# Designing an antibody Fv against a YceI family protein

The target is a YceI family protein from Actinomycetes: MATTMAVDGTWTIKFKTPGGERQADLVFKTDGETLTGTFDNAELHDGRTDGKELSFKAQLTAPFKVKIKASATVEGDAITGKAKAGIMTIAFAGARKTR

The starting Fv, numbered sequentially along each chain: VH: EVKLVESGGGLVKLGGSLKLSCAASGFTFSKSRMSWVRQTPEKRLELVAAINKDGSKTYYPDTVKGLFTISRDNAKNTLYLQMSRLKSEDTALYYCTREAKSFFGVYLIDYWGQGTSVTVSS VL: DIVLTQSTSSLSASLGDRVTITCRASQDIIGVLSWYQQRPDGTVKLLIYYADSLNSGVPSRFSGSGSGTDYSLTITNLEQEDIATYFCQQSLGNLPFTFGGGTKLEIK

Folding the sequences together gives this model.
């Protein structure tokens, strides 16, 4: 029925942090409702998606360990979401990385 | 093992000069932002200088701007603080500190040296 | 500059106790707060960053909490080695870092 999950691929996101604007890549791969991939260089954990909404966790380890919990919405080639790192919540937005 | 070892402290006359050194080891010194933090006799901690990884940008609070100069020699893994026209309020324990840039773009102090004591006498 | 206030400058407690040290910021610092331990010999170590994240090698009896302007460091099962002065520090403005006035913890 669905041919290709809308979230699969590489996405470039931007977000404002206390230290300024940052950019990172999200890589997604889906298997049913399970979402895997990477956030920056960190492997995703507990990833889920319905093809439009998605959620995942990641642990950044360098130079400081930080647990990330994120949720996002994909609409076409656009992605918007938010990530919680400890008590910080940071909004992000981005687009599918072109070939 | 990250190590920061300060030296060059001592007793100095009012209006005098002193140069502090910090020998760094156990990490890639040339990739780290570095700072000097002092602790006054009242035990207050104050940032007095910071320098980026290649030495091209420095920061000083107004209290020491034009009086203190932070510098680094990345070939020798050494951080310096040149202090001039010293005042009684510059009496403190001076710490060398390493900073790391977090994922969120802020710098955090993650290692401190043991400190070198500076006493300014009248 | 962002002012950090540690309202308690000195605190006494018994071995095995739970203690909480507070830090209040003059403005919302959105959790960009660290806690440092300064031992009597002058050595300083990072305990907590981002308000509640435990630095590598720090015992789990240390924890941090808070948000907005109000933050705290909690030590459970107090041990003799926890005799120290504890400082909060904010990095929201990046430079300058500012520090709280410190809380000296004594065991008795």
């Amino acid at each position: 029925m669905a041919t290709t999950m809308a979230v699969d691929g590489t996405w470039t996101i931007k977000f404002k942090t206390p230290g300024g604007e940052r950019q990172a890549d999200l890589v997604f791969k889906t298997d049913g409702e399970t979402l895997t991939g990477t956030f920056d260089n960190a492997e995703l954990h507990d990833g889920r998606t319905d093809g439009k909404e998605l959620s995942f966790k990641a642990q950044l380890t360098a130079p400081f360990k930080v647990k990330i919990k994120a949720s996002a919405t994909v609409e076409g080639d656009a992605i918007t979401g938010k990530a919680k790192a400890g008590i910080m919540t940071i909004a992000f937005a981005g687009a599918r990385k072109t070939r | 093992e990250v190590k920061l070892v300060e030296s060059g402290g001592g007793l100095v006359k009012l209006g005098g000069s002193l140069k502090l050194s910090c020998a760094a080891s156990g990490f890639t010194f040339s990739k780290s932002r570095m700072s000097w933090v002092r602790q006054t006799p009242e035990k207050r901690l104050e940032l007095v200088a910071a320098i980026n990884k290649d030495g091209s940008k420095t920061y000083y609070p107004d209290t020491v701007k034009g009086l203190f100069t932070i510098s680094r020699d990345n070939a020798k893994n050494t951080l310096y603080l040149q202090m001039s026209r010293l005042k009684s309020e510059d009496t403190a324990l001076y710490y060398c500190t390493r900073e790391a840039k977090s994922f969120f773009g802020v710098y955090l102090i993650d290692y401190w040296g043991q400190g070198t004591s500076v006493t300014v006498s009248s | 500059d962002i002012v950090l206030t540690q309202s308690t400058s000195s605190l006494s407690a018994s071995l095995g106790d739970r203690v909480t040290i507070t830090c209040r910021a003059s403005q919302d610092i959105i959790g960009v707060l660290s806690w440092y331990q300064q031992r009597p010999d002058g050595t300083v170590k990072l305990l907590i960053y981002y308000a509640d994240s435990l630095n590598s090698g720090v015992p789990s009896r240390f924890s941090g909490s808070g948000s907005g302007t109000d933050y705290s460091l909690t030590i459970t099962n107090l041990e003799q080695e926890d005799i120290a002065t504890y400082f909060c520090q904010q990095s929201l403005g990046n430079l300058p870092f500012t520090f709280g006035g410190g809380t000296k913890l004594e065991i008795k």

All structures and outcomes here come from prediction, and none has been measured in an assay.

## The light-chain side

Round 1. What does light-chain I30K+Y49V do to the starting design?

Result: Predicted affinity increases, and this becomes the template. In CDR-L1, K30 gives up isoleucine's packing on target P18 and only grazes M88. Framework V49 keeps target F64 but loses tyrosine's contacts with K65, including a backbone hydrogen bond, while light-chain L46 now reaches F64. Neither mutation can be credited alone.

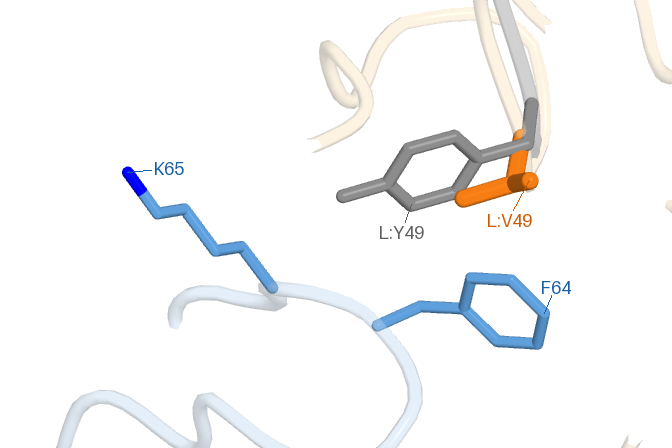
Light-chain Y49V beside target F64 and K65, with the old side chain gray, the new one orange and target residues blue. In every panel, a dashed line is a polar contact in that particular model; some don't hold up in repeat predictions, and the text doesn't count them.

## The tip of CDR-H3

Round 2. How does heavy-chain F103M+G105I fare?

Result: It is a far poorer predicted binder, with no reliable pose. In the template, F103 sits against target F15, F39 and L60, while G105 brushes T17, G19 and R22. Losing the ring or crowding the glycine site could be responsible.

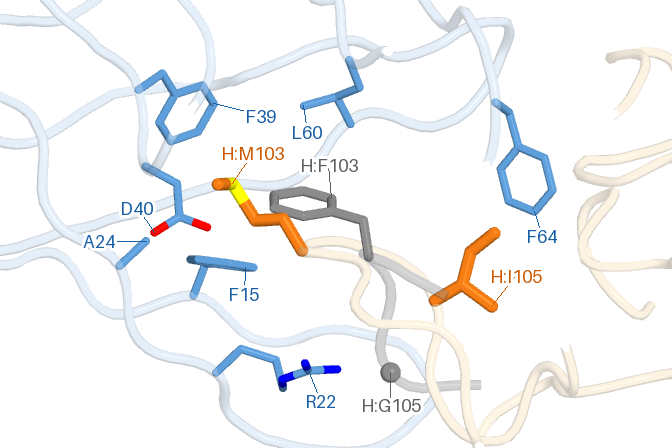
Heavy-chain F103M+G105I near target F15, R22, F39 and L60.

Round 3. What about heavy-chain F103R?

Result: Predicted affinity decreases sharply. Arginine forms a salt bridge with target D40 and keeps L60, but leaves F15 and F39 and brings its positive charge close to R22. The ion pair seems a poor trade for aromatic packing.

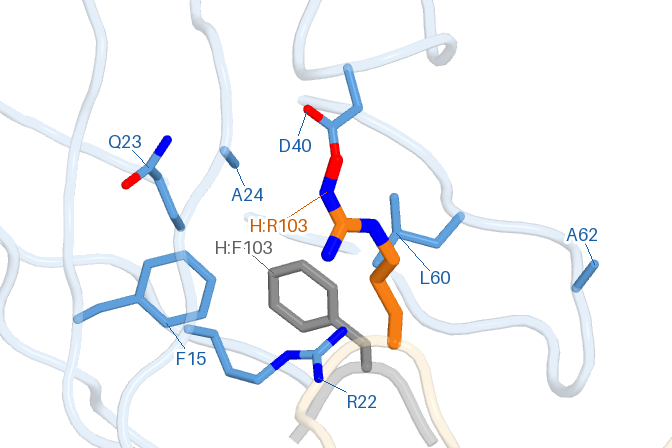
Heavy-chain F103R among target F15, R22, D40 and L60.

Round 4. And heavy-chain F103S?

Result: Serine is predicted to weaken binding, though less than arginine. The backbone hydrogen bond to target R22 survives, but the packing on F15, F39 and L60 disappears. This hydrophobic pocket apparently needs filling.

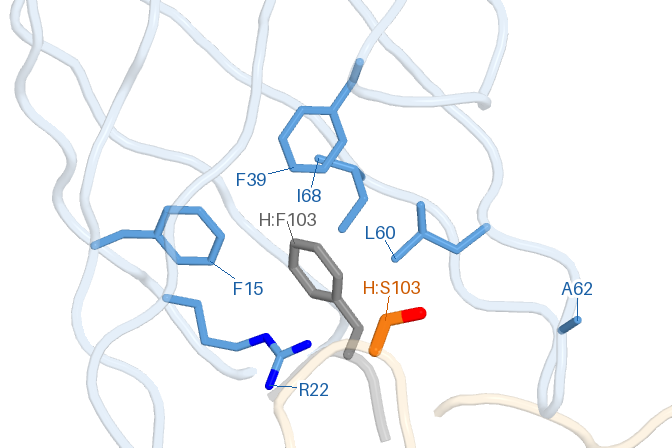
Heavy-chain F103S with target F15, R22, F39 and L60.

## The CDR2 loops and the CDR-H3 flanks

Round 5. What follows from heavy-chain K53P + light-chain S53N?

Result: The pair is computed to be unfavorable. Heavy-chain position 53, in CDR-H2, has no stable target contact either way. In CDR-L2, asparagine adds faint contacts with target K67 and G86 to those with K65 and V66. These differences do not explain the loss.

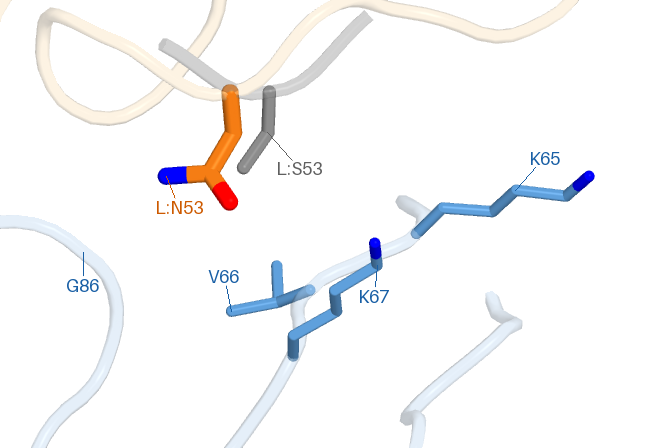
Light-chain S53N beside target K65, V66, K67 and G86.

Round 6. How does heavy-chain G105L+V106G compare with the template?

Result: Predicted affinity decreases steeply. G106 loses valine's packing on target P18, and L105 settles on P18 and M88. Heavy-chain F104 gains target I68 but loses its backbone hydrogen bond with G19, suggesting that the loop has shifted.

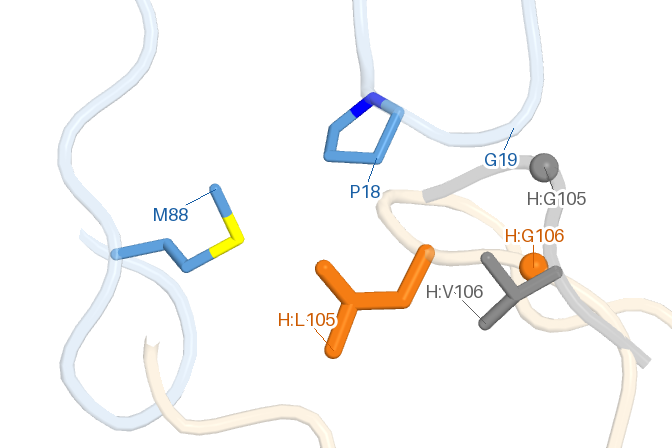
Heavy-chain G105L+V106G with target P18, G19 and M88, the old binder overlaid on the new pose.

Round 7. What happens with heavy-chain S102W + light-chain L92M?

Result: The pair is predicted to weaken binding greatly, and its pose is uncertain. In the template, S102 lies against target F64 and makes a backbone hydrogen bond to R22, while L92 in CDR-L3 rests on P18. Tryptophan may be too bulky, but the methionine could also matter.

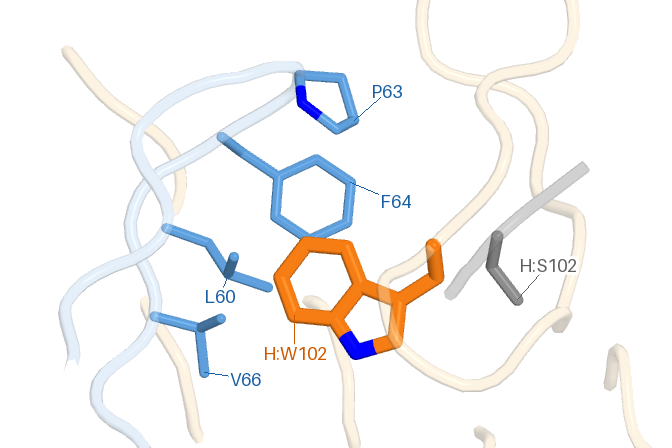
Heavy-chain S102W near target L60, P63, F64 and V66.

Round 8. What does heavy-chain G105L do alone?

Result: It is predicted to strengthen binding and joins the template. Where glycine made only glancing contacts, leucine lies across target G19, G20 and R22, and heavy-chain F103 now packs against R22 too. Target glycines leave backbone exposed for a side chain to cover. Round 6 differs only by V106G, so heavy-chain V106 appears to hold the loop in place on target P18.

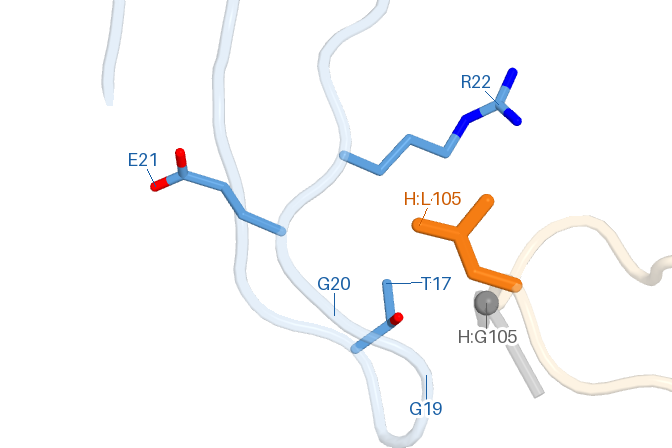
Heavy-chain G105L over target G19, G20 and R22.

Round 9. Where does heavy-chain L105I + light-chain A51V lead?

Result: Predicted affinity decreases greatly, and the model cannot place the binder reliably. The mutations replace L105 over target G19, G20 and R22, and CDR-L2's A51 against I87. Both new side chains branch close to the backbone, which may crowd these sites. Round 2 also carries I105, but neither round isolates it.

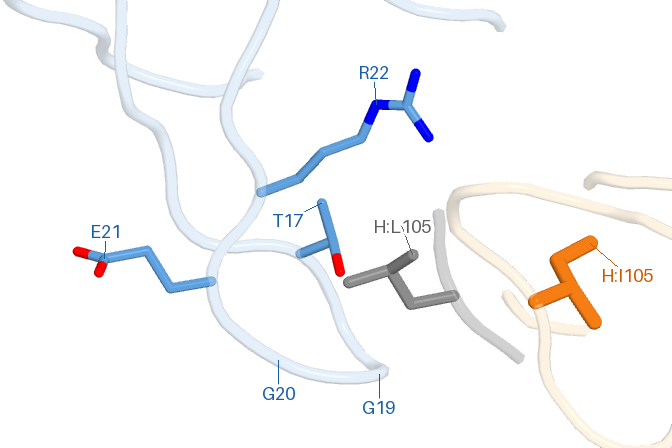
Heavy-chain L105I overlaid on the template's pose, near target G19, G20 and R22.

Round 10. What of heavy-chain S102Q + light-chain V49W?

Result: This is computed to be strongly unfavorable, with no dependable pose. Both original residues touch target F64, so enlarging them together may leave its ring too little room.

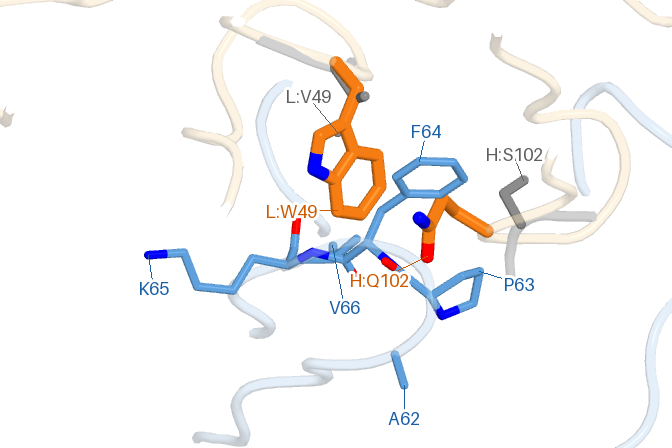
Heavy-chain S102Q + light-chain V49W overlaid on the template's pose, around target P63, F64 and K65.

Round 11. What does light-chain D52E change?

Result: Predicted affinity is essentially unchanged, so the template keeps D52. The longer CDR-L2 side chain retains target G86 and I87, adding a salt bridge to K84 and a hydrogen bond to the I87 backbone. Perhaps these polar contacts only repay the cost of displacing water.

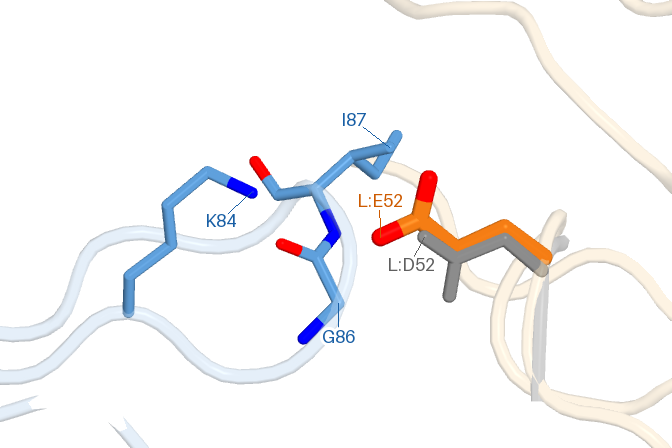
Light-chain D52E with target K84, G86 and I87.

Round 12. How does heavy-chain L105S + light-chain D52S perform?

Result: It is a poorer predicted binder. S105 keeps target G19 but loses G20 and R22, while S52 leaves G86 and only skims I87. Either loss of packing could contribute.

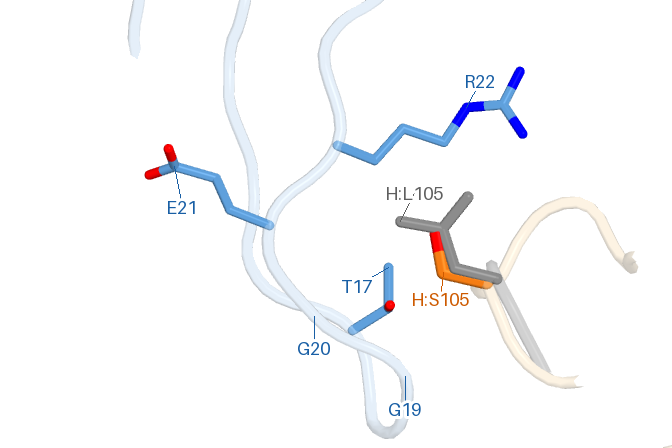
Heavy-chain L105S near target G19, G20 and R22.

Round 13. And heavy-chain S102L+L105S?

Result: Predicted affinity decreases markedly, and no trustworthy pose emerges. The mutations add bulk beside target F64 and remove the leucine covering G19, G20 and R22. S105 still allows a pose in round 12, which casts suspicion on L102 without isolating it.

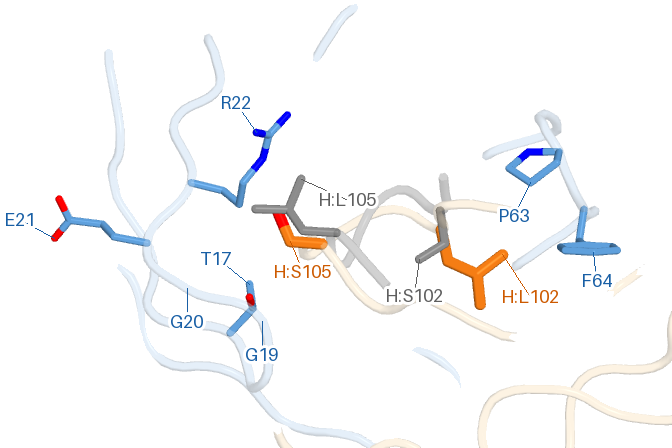
Heavy-chain S102L+L105S with target G19, G20, R22 and F64.

## CDR-L1, CDR-L3 and the CDR-H3 tip

Round 14. What is the effect of light-chain V32L+G93K?

Result: The pair is computed to be favorable and becomes the template. In CDR-L1, L32 keeps target P18 and also reaches M88, whereas position 93 in CDR-L3 has no lasting contact before or after. Heavy-chain F103 gains target V66, I68 and A85. Meanwhile, heavy-chain S102 loses target F64, heavy-chain F104 loses V66, and light-chain D52 loses G86. Better hydrophobic packing is a plausible cause, though the mutations are not tested separately.

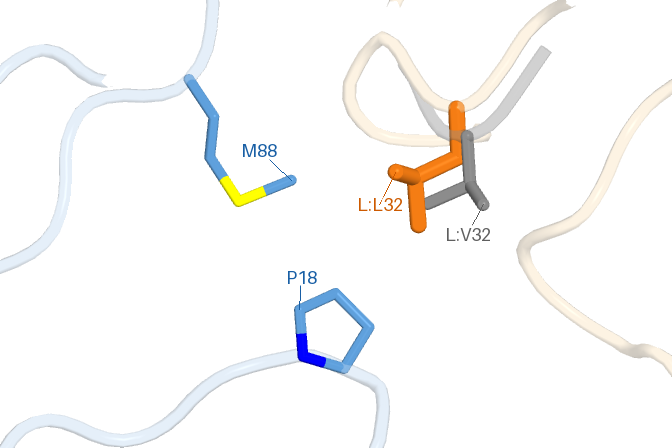
Light-chain V32L with target P18 and M88.

Round 15. What comes of heavy-chain F103Y + light-chain G31P?

Result: It is a much poorer predicted binder whose pose is unresolved. F103 occupies a largely hydrophobic target pocket including F15, F39, L60 and I68, where a hydroxyl may lack a partner. G31 only brushes target I87, but proline could distort CDR-L1.

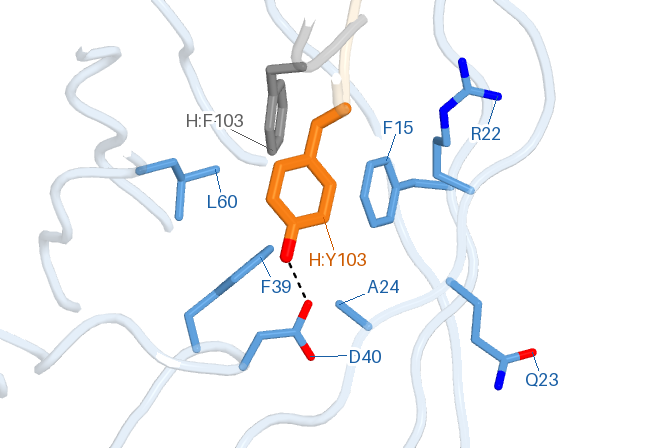
Heavy-chain F103Y among target F15, R22, F39 and L60.

Round 16. What about heavy-chain L105F?

Result: Phenylalanine is predicted to weaken binding substantially. It keeps target G19 and R22 but loses G20. The rigid ring may fit less well than leucine, although that small contact change hardly explains so large a drop.

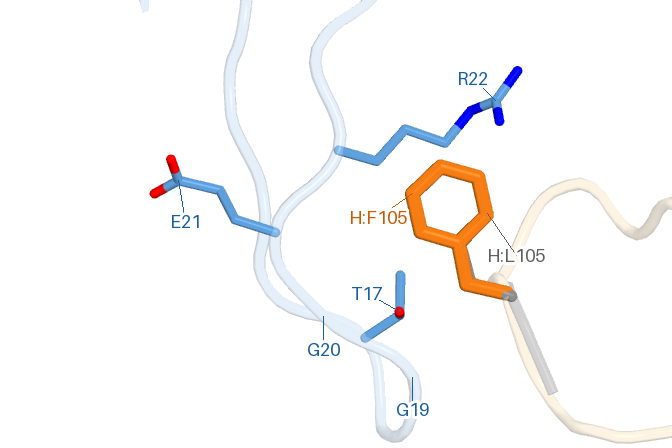
Heavy-chain L105F beside target G19, G20 and R22.

## What the target wants

The best design is the round 14 template, carrying heavy-chain G105L and light-chain I30K+V32L+Y49V+G93K. It is a far better predicted binder than the start, with a confidently modelled interface.

Its sequence: VH: EVKLVESGGGLVKLGGSLKLSCAASGFTFSKSRMSWVRQTPEKRLELVAAINKDGSKTYYPDTVKGLFTISRDNAKNTLYLQMSRLKSEDTALYYCTREAKSFFLVYLIDYWGQGTSVTVSS VL: DIVLTQSTSSLSASLGDRVTITCRASQDIKGLLSWYQQRPDGTVKLLIVYADSLNSGVPSRFSGSGSGTDYSLTITNLEQEDIATYFCQQSLKNLPFTFGGGTKLEIK

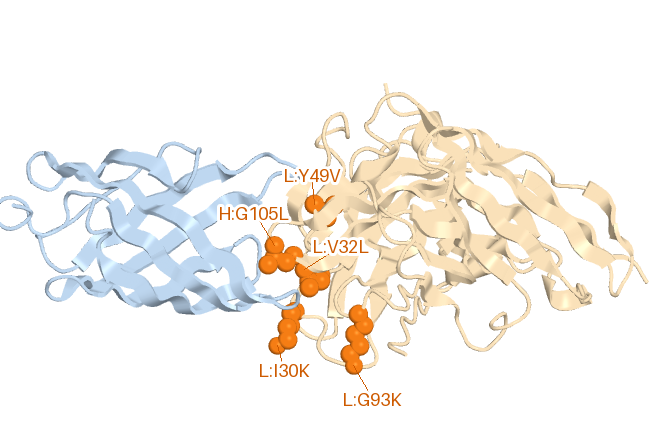
The final complex, with the target pale blue, the binder pale orange and side chains that differ from the start as orange spheres.

The predictions favor a hydrophobic CDR-H3 tip. On the heavy chain, keep F103 in the pocket around target F15, F39 and L60, leucine at 105 over target G19, G20 and R22, and V106 on target P18. Heavy-chain F104, never mutated, packs on target P18, A85, M88 and I90 and makes backbone hydrogen bonds to T17 and G19.

Nonpolar side chains also suit the surrounding loops in these models. Light-chain L32 and L92 cover target P18, while light-chain L46, V49 and Y50 join heavy-chain A100, L108 and D110 around target F64.

The predictions disfavor arginine or serine at heavy-chain 103, phenylalanine at 105, and glycine at 106 beside L105. Larger residues at heavy-chain 102 and isoleucine at 105 also look risky, though they are tested only in pairs. Neither added salt bridge raises predicted affinity, so well-fitted packing appears to matter more here than added charge pairs.